# Nanobody substitutions against the transcriptional regulator MerD

A lone phenylalanine lay on one helix of the binding site, amid leucines, charged side chains and a short strand. The site belonged to MerD, a transcriptional regulator from a mine drainage metagenome, and the binder was a 115-residue nanobody. All structures and binding effects here were computed estimates that experiments would need to confirm.

Target sequence, possibly a single domain: MSDPSRYTISQVARTARVISQARAYRVMELVRPCAVTAAGYQFFDDIGVERVCFIAVATRAGLPLVDLAKLLSSLDQGHSEEFQEACLQLHQRLKERRRSLTHFRRLLNRICTNAGMQSGPGITP

Starting nanobody, numbered sequentially rather than by an antibody scheme: EVQLVESGGGLVQTGDSLRLSCAASGSISSSYAMAWFRQAPGKQRELVARVSGGGDTNYADFAKVRFTISRDTAKQTVYLQMSSLRPEDTAVYYCAVQGAFLYYWGQGTQVTVSS

Computed backbone of the complex, before any changes:
Amino acid sequence: MSDPSRYTISQVARTARVISQARAYRVMELVRPCAVTAAGYQFFDDIGVERVCFIAVATRAGLPLVDLAKLLSSLDQGHSEEFQEACLQLHQRLKERRRSLTHFRRLLNRICTNAGMQSGPGITP
Amino acid sequence: EVQLVESGGGLVQTGDSLRLSCAASGSISSSYAMAWFRQAPGKQRELVARVSGGGDTNYADFAKVRFTISRDTAKQTVYLQMSSLRPEDTAVYYCAVQGAFLYYWGQGTQVTVSS
């Protein structure tokens, strides 16, 4: 059996497609390394990579890191009620974000339609 | 379905050693970590030690010197060797198998350390 993979912070960030170094550092704070060298370099295993990918998707969807931290911490500690509460909070935030995106799309359509009223027939949104 | 069966708990004296073991029934991924947690009365559950699929270990500060975690991947079994036990180590010790989002917990085994 081969040894499990070890990844550096840079390798994990690349795999999860985390674009900025600042965002990568904030995401990595939520994930426990599997090893830390005497010099302080951190390594991660496949479990850590899966966690970072999950967090990256969630943050791209606009979910706050503090709510993701609650979810993962409660899961790690086996605190079922806290975990369920964190899940509900994230679902609520997704619902709110969906409403906000829908609202903005409607506003944008109105703006684009009004801007097209100036000239030329056949311009539609 | 995965079930975790802990053993090795009991009543011991200050300074004694105790070895906990936990075997997983059912198939688990070799990449999953195995861990020991403990919960004293009135306190939240806390990590004692974790061993990754690759064998890397991680210990809580209180456990670094006195406790040793090891695993037998073929038997899907994790061990916790506890030495120089103190009354503050009294707790229910729980075995866990941890994937990224998939967690299994044992029923716990009581460790009581008397003065």

Initially, the binder's CDR3 placed Phe101 against target Glu50, Arg51, Phe54, Leu72 and Leu75, while CDR2 lay beside target Arg6 and the stretch from Arg32 to Ala35. Each trial altered the nanobody and was compared with the reference, the best design up to that point.

## 1. Gly99→Lys

Gly99→Lys in CDR3 probably left the binder holding the target more tightly, and became the reference. Both residues only grazed target Ile47, so the benefit seemed indirect. Binder Arg50 left the like-charged target Arg32 for a salt bridge with Asp45. Binder Ser52 also reached that aspartate, and Asn58 hydrogen-bonded to the target's Pro33 backbone.

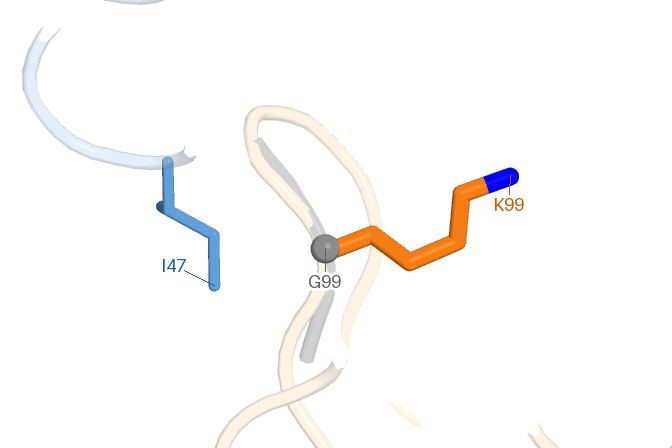
Gly99→Lys near Ile47, with the old side chain gray, the new one orange and target residues blue. Here and below, any dashes link polar atoms that lie close in one sampled model; only those that persist from model to model count as bonds in the text.

## 2. Tyr103→Gln

With Tyr103→Gln in CDR3, the target was predicted to be held equally tightly, and the reference stood. Glutamine kept the packing on target Leu75 and the hydrogen bond to Asp76, but no longer packed on the latter. The CDR2 contacts gained in trial 1 vanished, perhaps offset by a hydrogen bond from binder Ser31 to target Asp46.

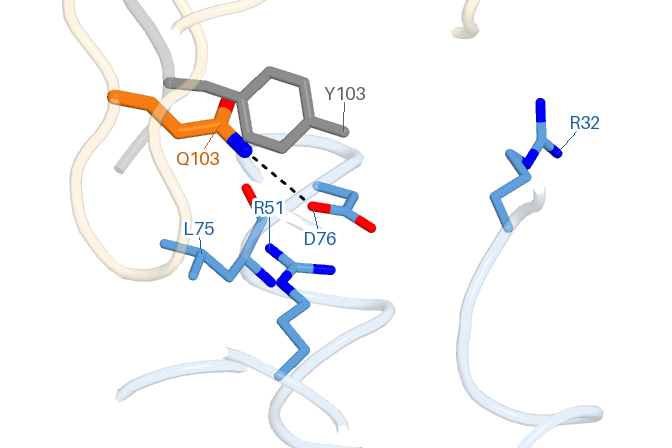
Tyr103→Gln with target Leu75 and Asp76.

## 3. Asp56→Phe

Following Asp56→Phe in CDR2, predicted binding was worse than the reference's, so aspartate stayed. The ring lay against target Arg6, Cys34 and Ala35, but could not reproduce the salt bridge to Arg6. Its packing apparently failed to repay that loss.

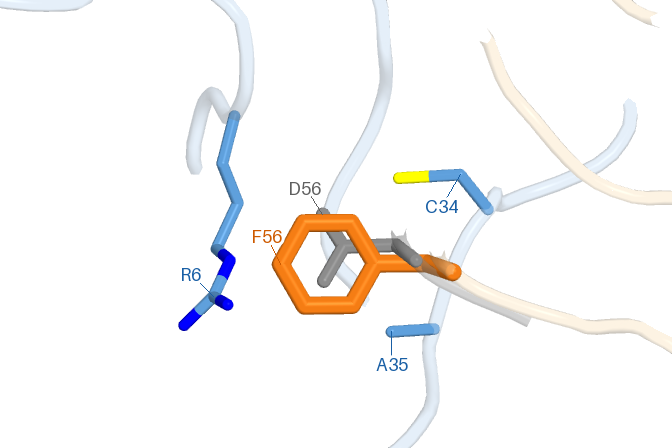
Asp56→Phe with target Arg6, Cys34 and Ala35.

## 4. Gln98→Arg

The Gln98→Arg variant's predicted engagement with the target faded sharply, and it was dropped. The CDR3 glutamine had rested on target Ile47, whereas the variant could not be placed reliably. A long, positive side chain may have been unwelcome near target Arg32 and Arg51.

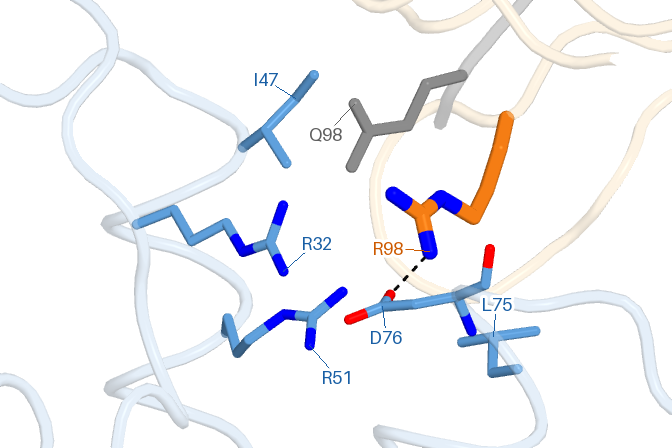
Gln98→Arg with target Arg32, Ile47 and Arg51.

## 5. Ser31→Asp

Ser31→Asp in CDR1 probably left binding just as tight, and was not kept. Serine had brushed target Ile47, and aspartate brushed both Asp46 and Ile47. The position seemed too peripheral for the added charge to matter.

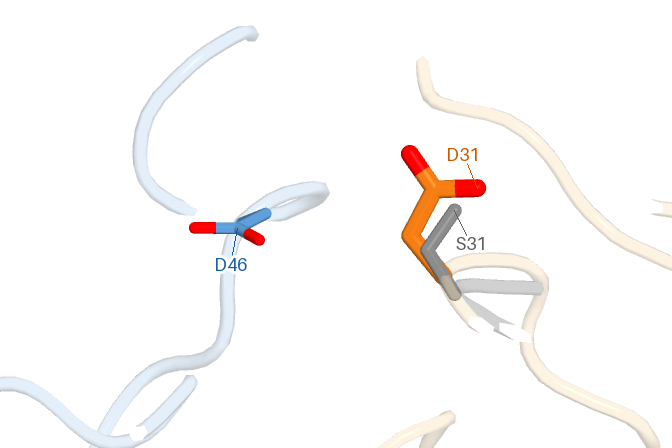
Ser31→Asp beside target Asp46.

## 6. Phe101→Met

With Phe101→Met in CDR3, the target was expected to be held more weakly, so phenylalanine remained. Methionine still met target Arg51, Phe54 and Leu72, but lost Leu75. A flexible chain plausibly filled this largely hydrophobic pocket less well than a flat ring.

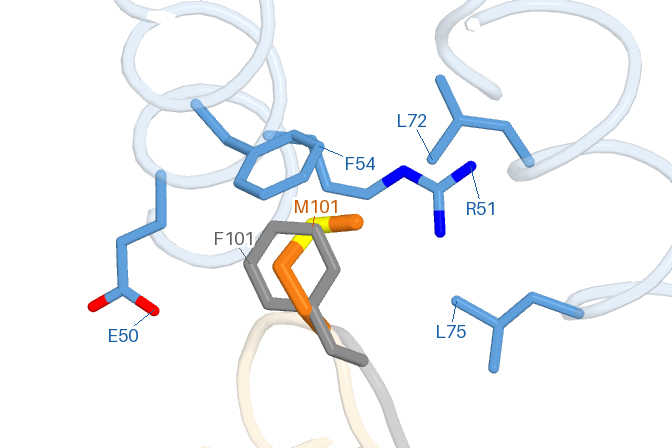
Phe101→Met among target Arg51, Phe54, Leu72 and Leu75.

## 7. Asp56→Leu

Following Asp56→Leu, modelled binding matched the reference, which was retained. Leucine gave up the salt bridge to target Arg6 and settled on Pro33, Cys34 and Val36 as the binder shifted. The CDR2 contacts from trial 1 disappeared, while the framework gained contacts with target Gln77, Gly78 and Ser80. This rearrangement may have supplied the compensation that Phe56 lacked.

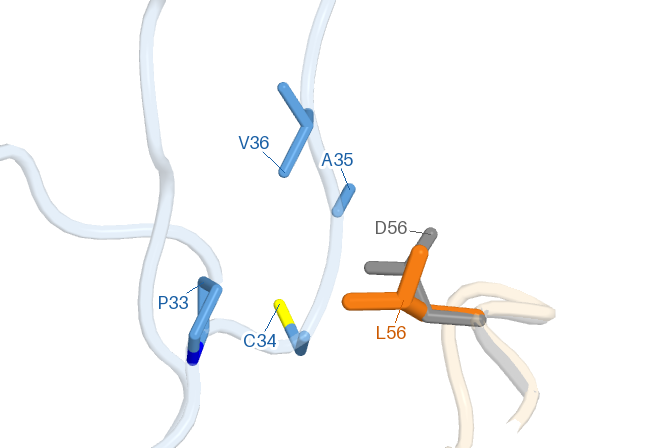
Asp56→Leu with target Pro33, Cys34 and Val36, the old binder laid onto the new pose.

## 8. Arg50→Gln + Asn58→Lys + Phe101→Gly + Leu102→Tyr

Predicted engagement fell steeply with Arg50→Gln + Asn58→Lys + Phe101→Gly + Leu102→Tyr, and the set was discarded. No dependable pose emerged. In CDR2, Arg50 and Asn58 had bonded to target Asp45 and Pro33; in CDR3, Phe101 had filled the pocket and Leu102 had skimmed target Leu75. Removing the ring was a plausible cause, but no substitution was isolated.

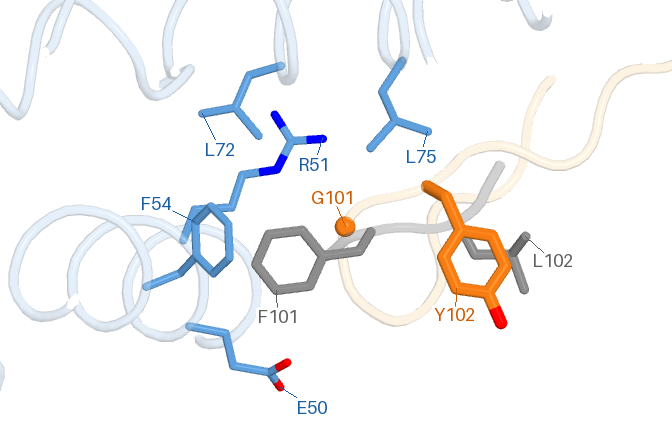
Phe101→Gly + Leu102→Tyr near target Phe54, Leu72 and Leu75, the variant laid onto the earlier pose.

## 9. Gln98→Ile

Gln98→Ile probably left the target bound just as tightly, and glutamine was kept. Contact with target Ile47 thinned, while binder Ser31 gained a hydrogen bond to target Asp46. Tolerance of isoleucine suggested that arginine's problem had been charge or length, rather than the loss of glutamine's amide.

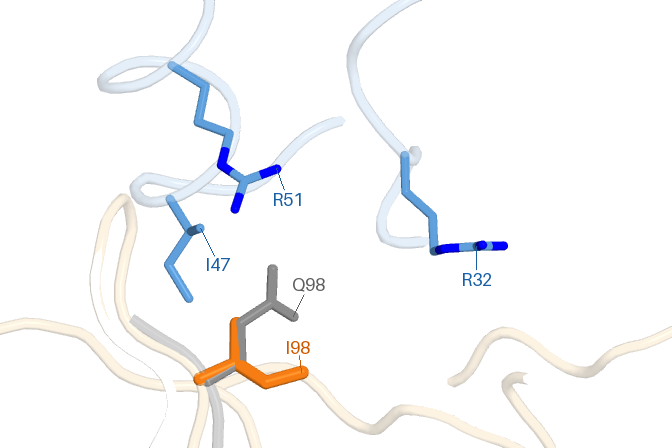
Gln98→Ile with target Arg32, Ile47 and Arg51.

## 10. Arg50→Tyr + Asp56→Ser + Phe101→Tyr + Leu102→Gly

With Arg50→Tyr + Asp56→Ser + Phe101→Tyr + Leu102→Gly, the predicted hold was far weaker, and none was adopted. The binder's position became uncertain. The set removed the CDR2 charges that had paired with target Asp45 and Arg6, added a hydroxyl to the pocket ring and made CDR3 more flexible. Any of these could have contributed.

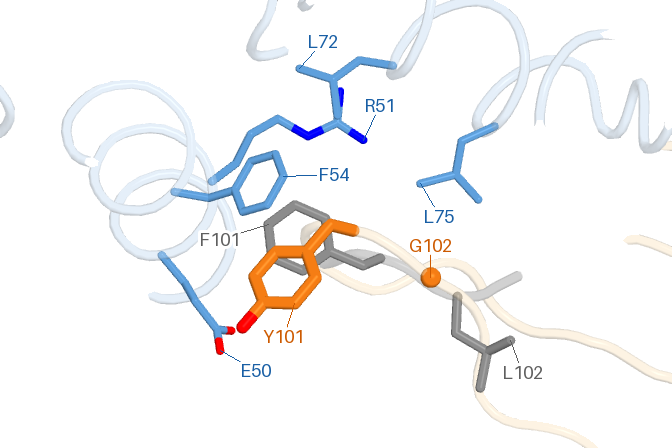
Phe101→Tyr + Leu102→Gly near target Arg51, Phe54, Leu72 and Leu75.

## 11. Arg50→Thr + Ser52→Gln + Asp56→Ile + Tyr103→His

Following Arg50→Thr + Ser52→Gln + Asp56→Ile + Tyr103→His, computed binding was about as good as before, leaving the reference unchanged. The pose moved and the CDR2 salt bridges were lost. Binder Thr50 only grazed target Arg32, Gln52 left target Asp45 for Cys34, and Ile56 covered target Pro33 through Val36. Binder His103 still touched target Leu75 and hydrogen-bonded to Asp76. Packing along the strand may have stood in for the charge pairs.

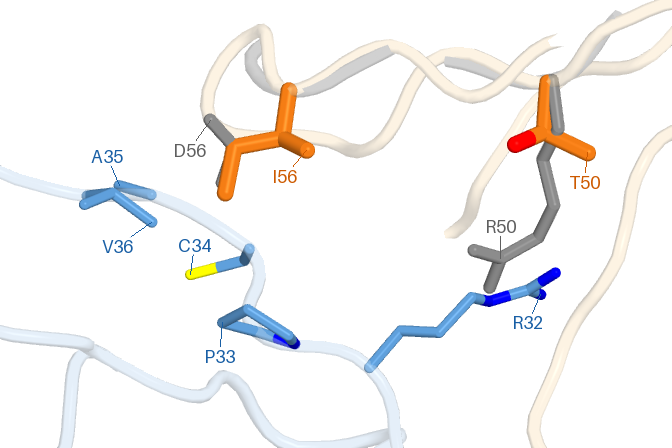
Asp56→Ile + Arg50→Thr along target Arg32 to Val36, the old binder laid onto the new pose.

## 12. Phe101→Arg

The Phe101→Arg variant's modelled engagement dropped drastically, and it was rejected. Phenylalanine had packed against target Arg51, Phe54, Leu72 and Leu75, but arginine yielded no credible complex. Burying a positive charge among hydrophobic residues, beside another arginine, was presumably costly.

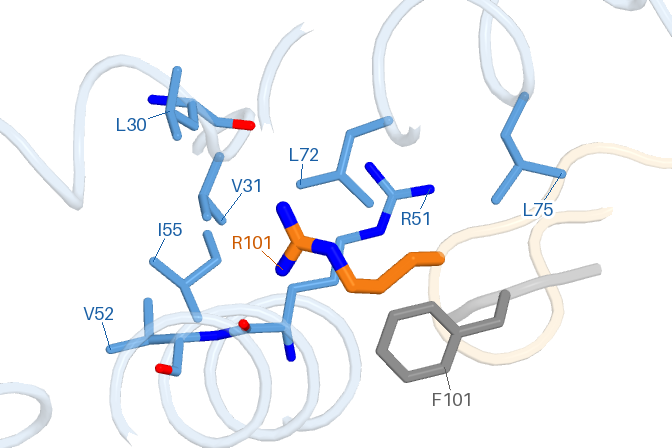
Phe101→Arg near target Arg51, Leu72 and Leu75, the variant laid onto the earlier pose.

## 13. Asn58→Met

Asn58→Met in CDR2 probably tightened binding, and joined Lys99 in the reference. Asparagine's hydrogen bond to the target's Pro33 backbone gave way to packing across Pro33, Cys34, Ala35 and Val36. This nonpolar stretch appeared to suit a pliable hydrophobic chain, and position 58 supplied one without sacrificing Asp56. Binder Ser31 also gained a hydrogen bond to target Asp46.

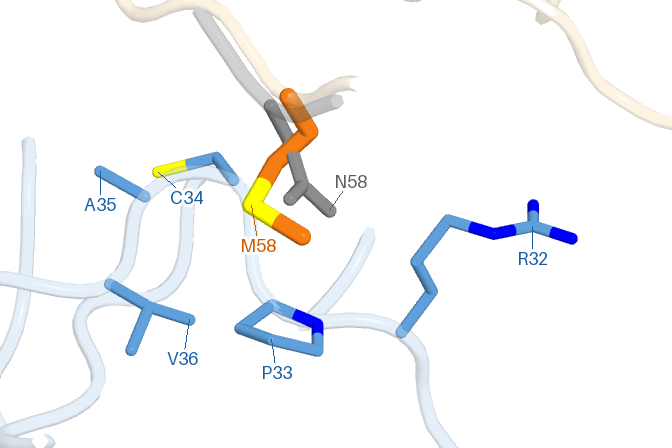
Asn58→Met against target Pro33, Cys34, Ala35 and Val36.

## 14. Gln98→Lys

With Gln98→Lys, the target was predicted to be held much more weakly, so glutamine stayed. In place of its packing on target Ile47, there was no trustworthy binding arrangement. Lysine thus echoed arginine, strengthening the inference that a long, positive side chain conflicted with the target's nearby arginines.

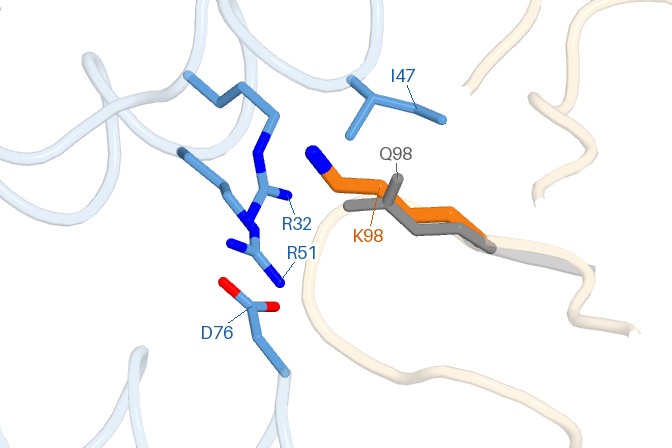
Gln98→Lys near target Arg32, Ile47 and Arg51, the variant laid onto the earlier pose.

## 15. Tyr103→Gln

Following Tyr103→Gln, now alongside Met58, predicted binding was worse than the reference's, and tyrosine remained. Glutamine kept target Leu75 but, unlike in trial 2, lost the hydrogen bond to Asp76. Packing on target Arg32, Cys34 and Asp45 also slipped elsewhere. These losses may explain why a previously neutral substitution now carried a cost.

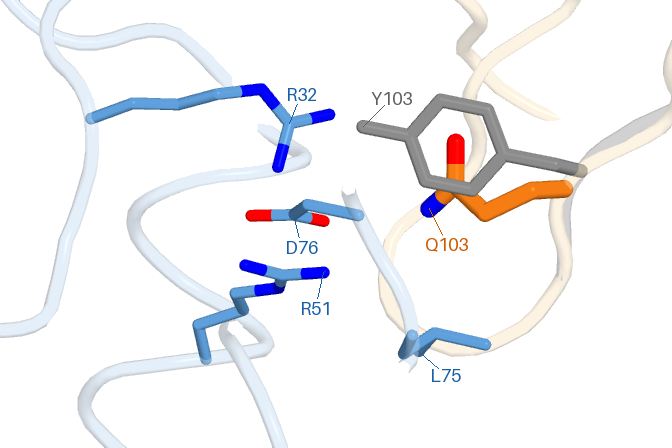
Tyr103→Gln with target Arg32, Leu75 and Asp76.

## 16. Phe101→Trp

The Phe101→Trp variant's engagement likely faded, and it did not replace the reference. Phenylalanine here touched target Arg51, Phe54 and Leu72; tryptophan added Leu75, while binder Ser31 lost its hydrogen bond to target Asp46. The contacts offered no clear explanation, although reaching Leu75 was evidently not enough.

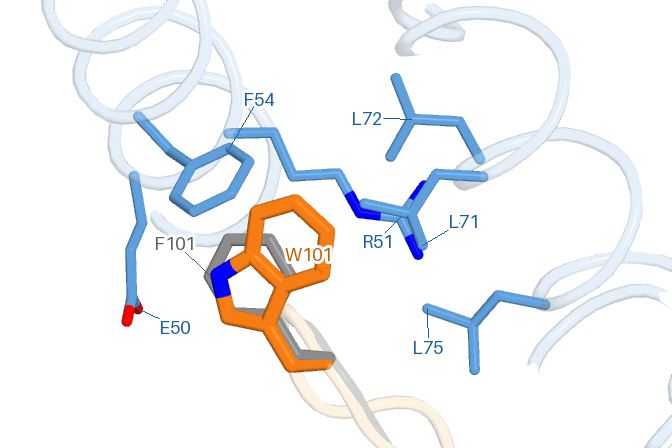
Phe101→Trp among target Arg51, Phe54, Leu72 and Leu75.

## 17. Arg50→Gln + Lys99→Gly + Phe101→Trp + Tyr103→Gln

Arg50→Gln + Lys99→Gly + Phe101→Trp + Tyr103→Gln probably left the binder gripping more tightly, and became the reference. Binder Gln50 traded the salt bridge with target Asp45 for hydrogen bonds to Arg32 and the Pro33 backbone. Trp101 packed through the pocket and now hydrogen-bonded to target Glu50. Gln103 retained target Leu75 but lost Asp76, and the restored Gly99, like lysine, made little contact.

Elsewhere, binder Met58 and Gln98 engaged target Arg32, and framework Arg45 bonded to the target's Gln77 backbone. Removing positive charges may have eased the approach to Arg32. Trp101 and Gln103 had each lowered predicted binding alone, so the gain belonged to the combination.

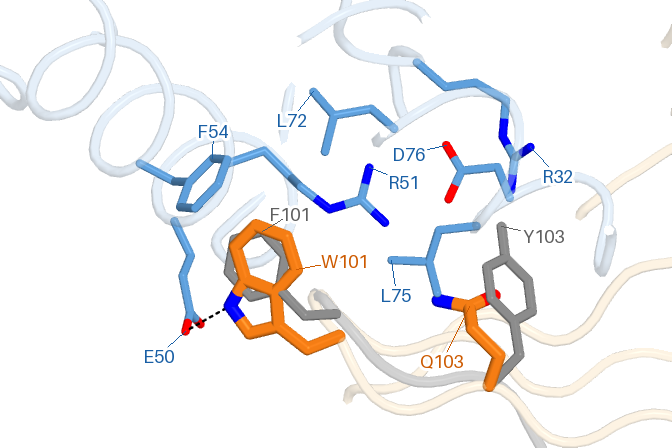
Phe101→Trp + Tyr103→Gln with target Arg32, Glu50, Phe54, Leu75 and Asp76.

## 18. Ala100→Phe

With Ala100→Phe in CDR3, the target was expected to be held more weakly, so alanine stayed. Phenylalanine preserved the packing on target Glu50 and the backbone hydrogen bond to Arg51, and added Asp46 and Ile47. The extra contacts did not account for the decline, though covering acidic groups with a nonpolar ring may have been unfavorable.

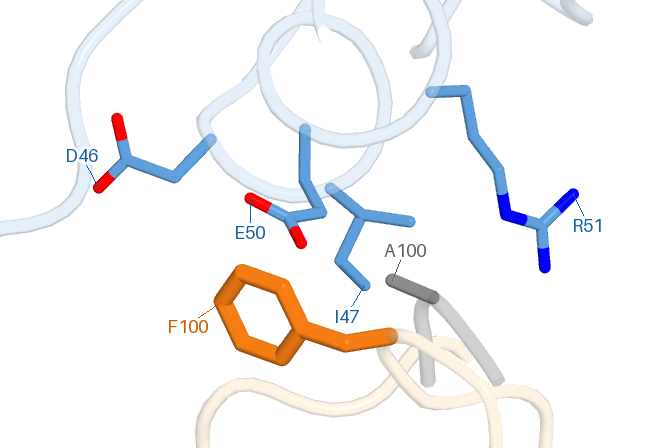
Ala100→Phe with target Asp46, Ile47, Glu50 and Arg51.

## What the predictions favored

The best design came from trial 17 and carried Arg50→Gln + Asn58→Met + Phe101→Trp + Tyr103→Gln. Its predicted binding was far better than the starting nanobody's, with moderate confidence in the modelled interface.

Final nanobody: EVQLVESGGGLVQTGDSLRLSCAASGSISSSYAMAWFRQAPGKQRELVAQVSGGGDTMYADFAKVRFTISRDTAKQTVYLQMSSLRPEDTAVYYCAVQGAWLQYWGQGTQVTVSS

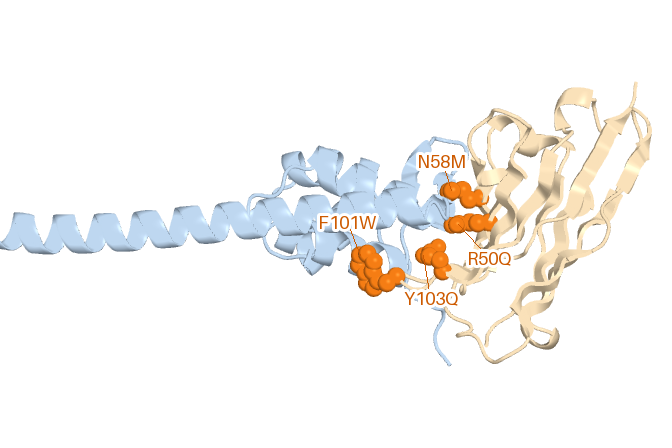
The final complex, with the target pale blue, the binder pale orange and side chains differing from the start as orange spheres.

The predictions favored an aromatic residue at binder position 101, in the pocket formed by target Arg51, Phe54, Leu72 and Leu75. Tryptophan surpassed phenylalanine only as part of a combination, in which it also bonded to target Glu50. Beside it, alanine suited position 100, while position 103 covered target Leu75 with tyrosine or, in that same combination, glutamine.

Around target Arg32 and Pro33, the best model used neutral hydrogen-bonding glutamines at binder positions 50 and 98, with hydrophobic Met58 extending to target Val36. Binder Asp56 paired with target Arg6, and aliphatic replacements merely broke even. The predictions argued against positive charge at binder positions 98 and 101, methionine at 101, and phenylalanine at 56 or 100.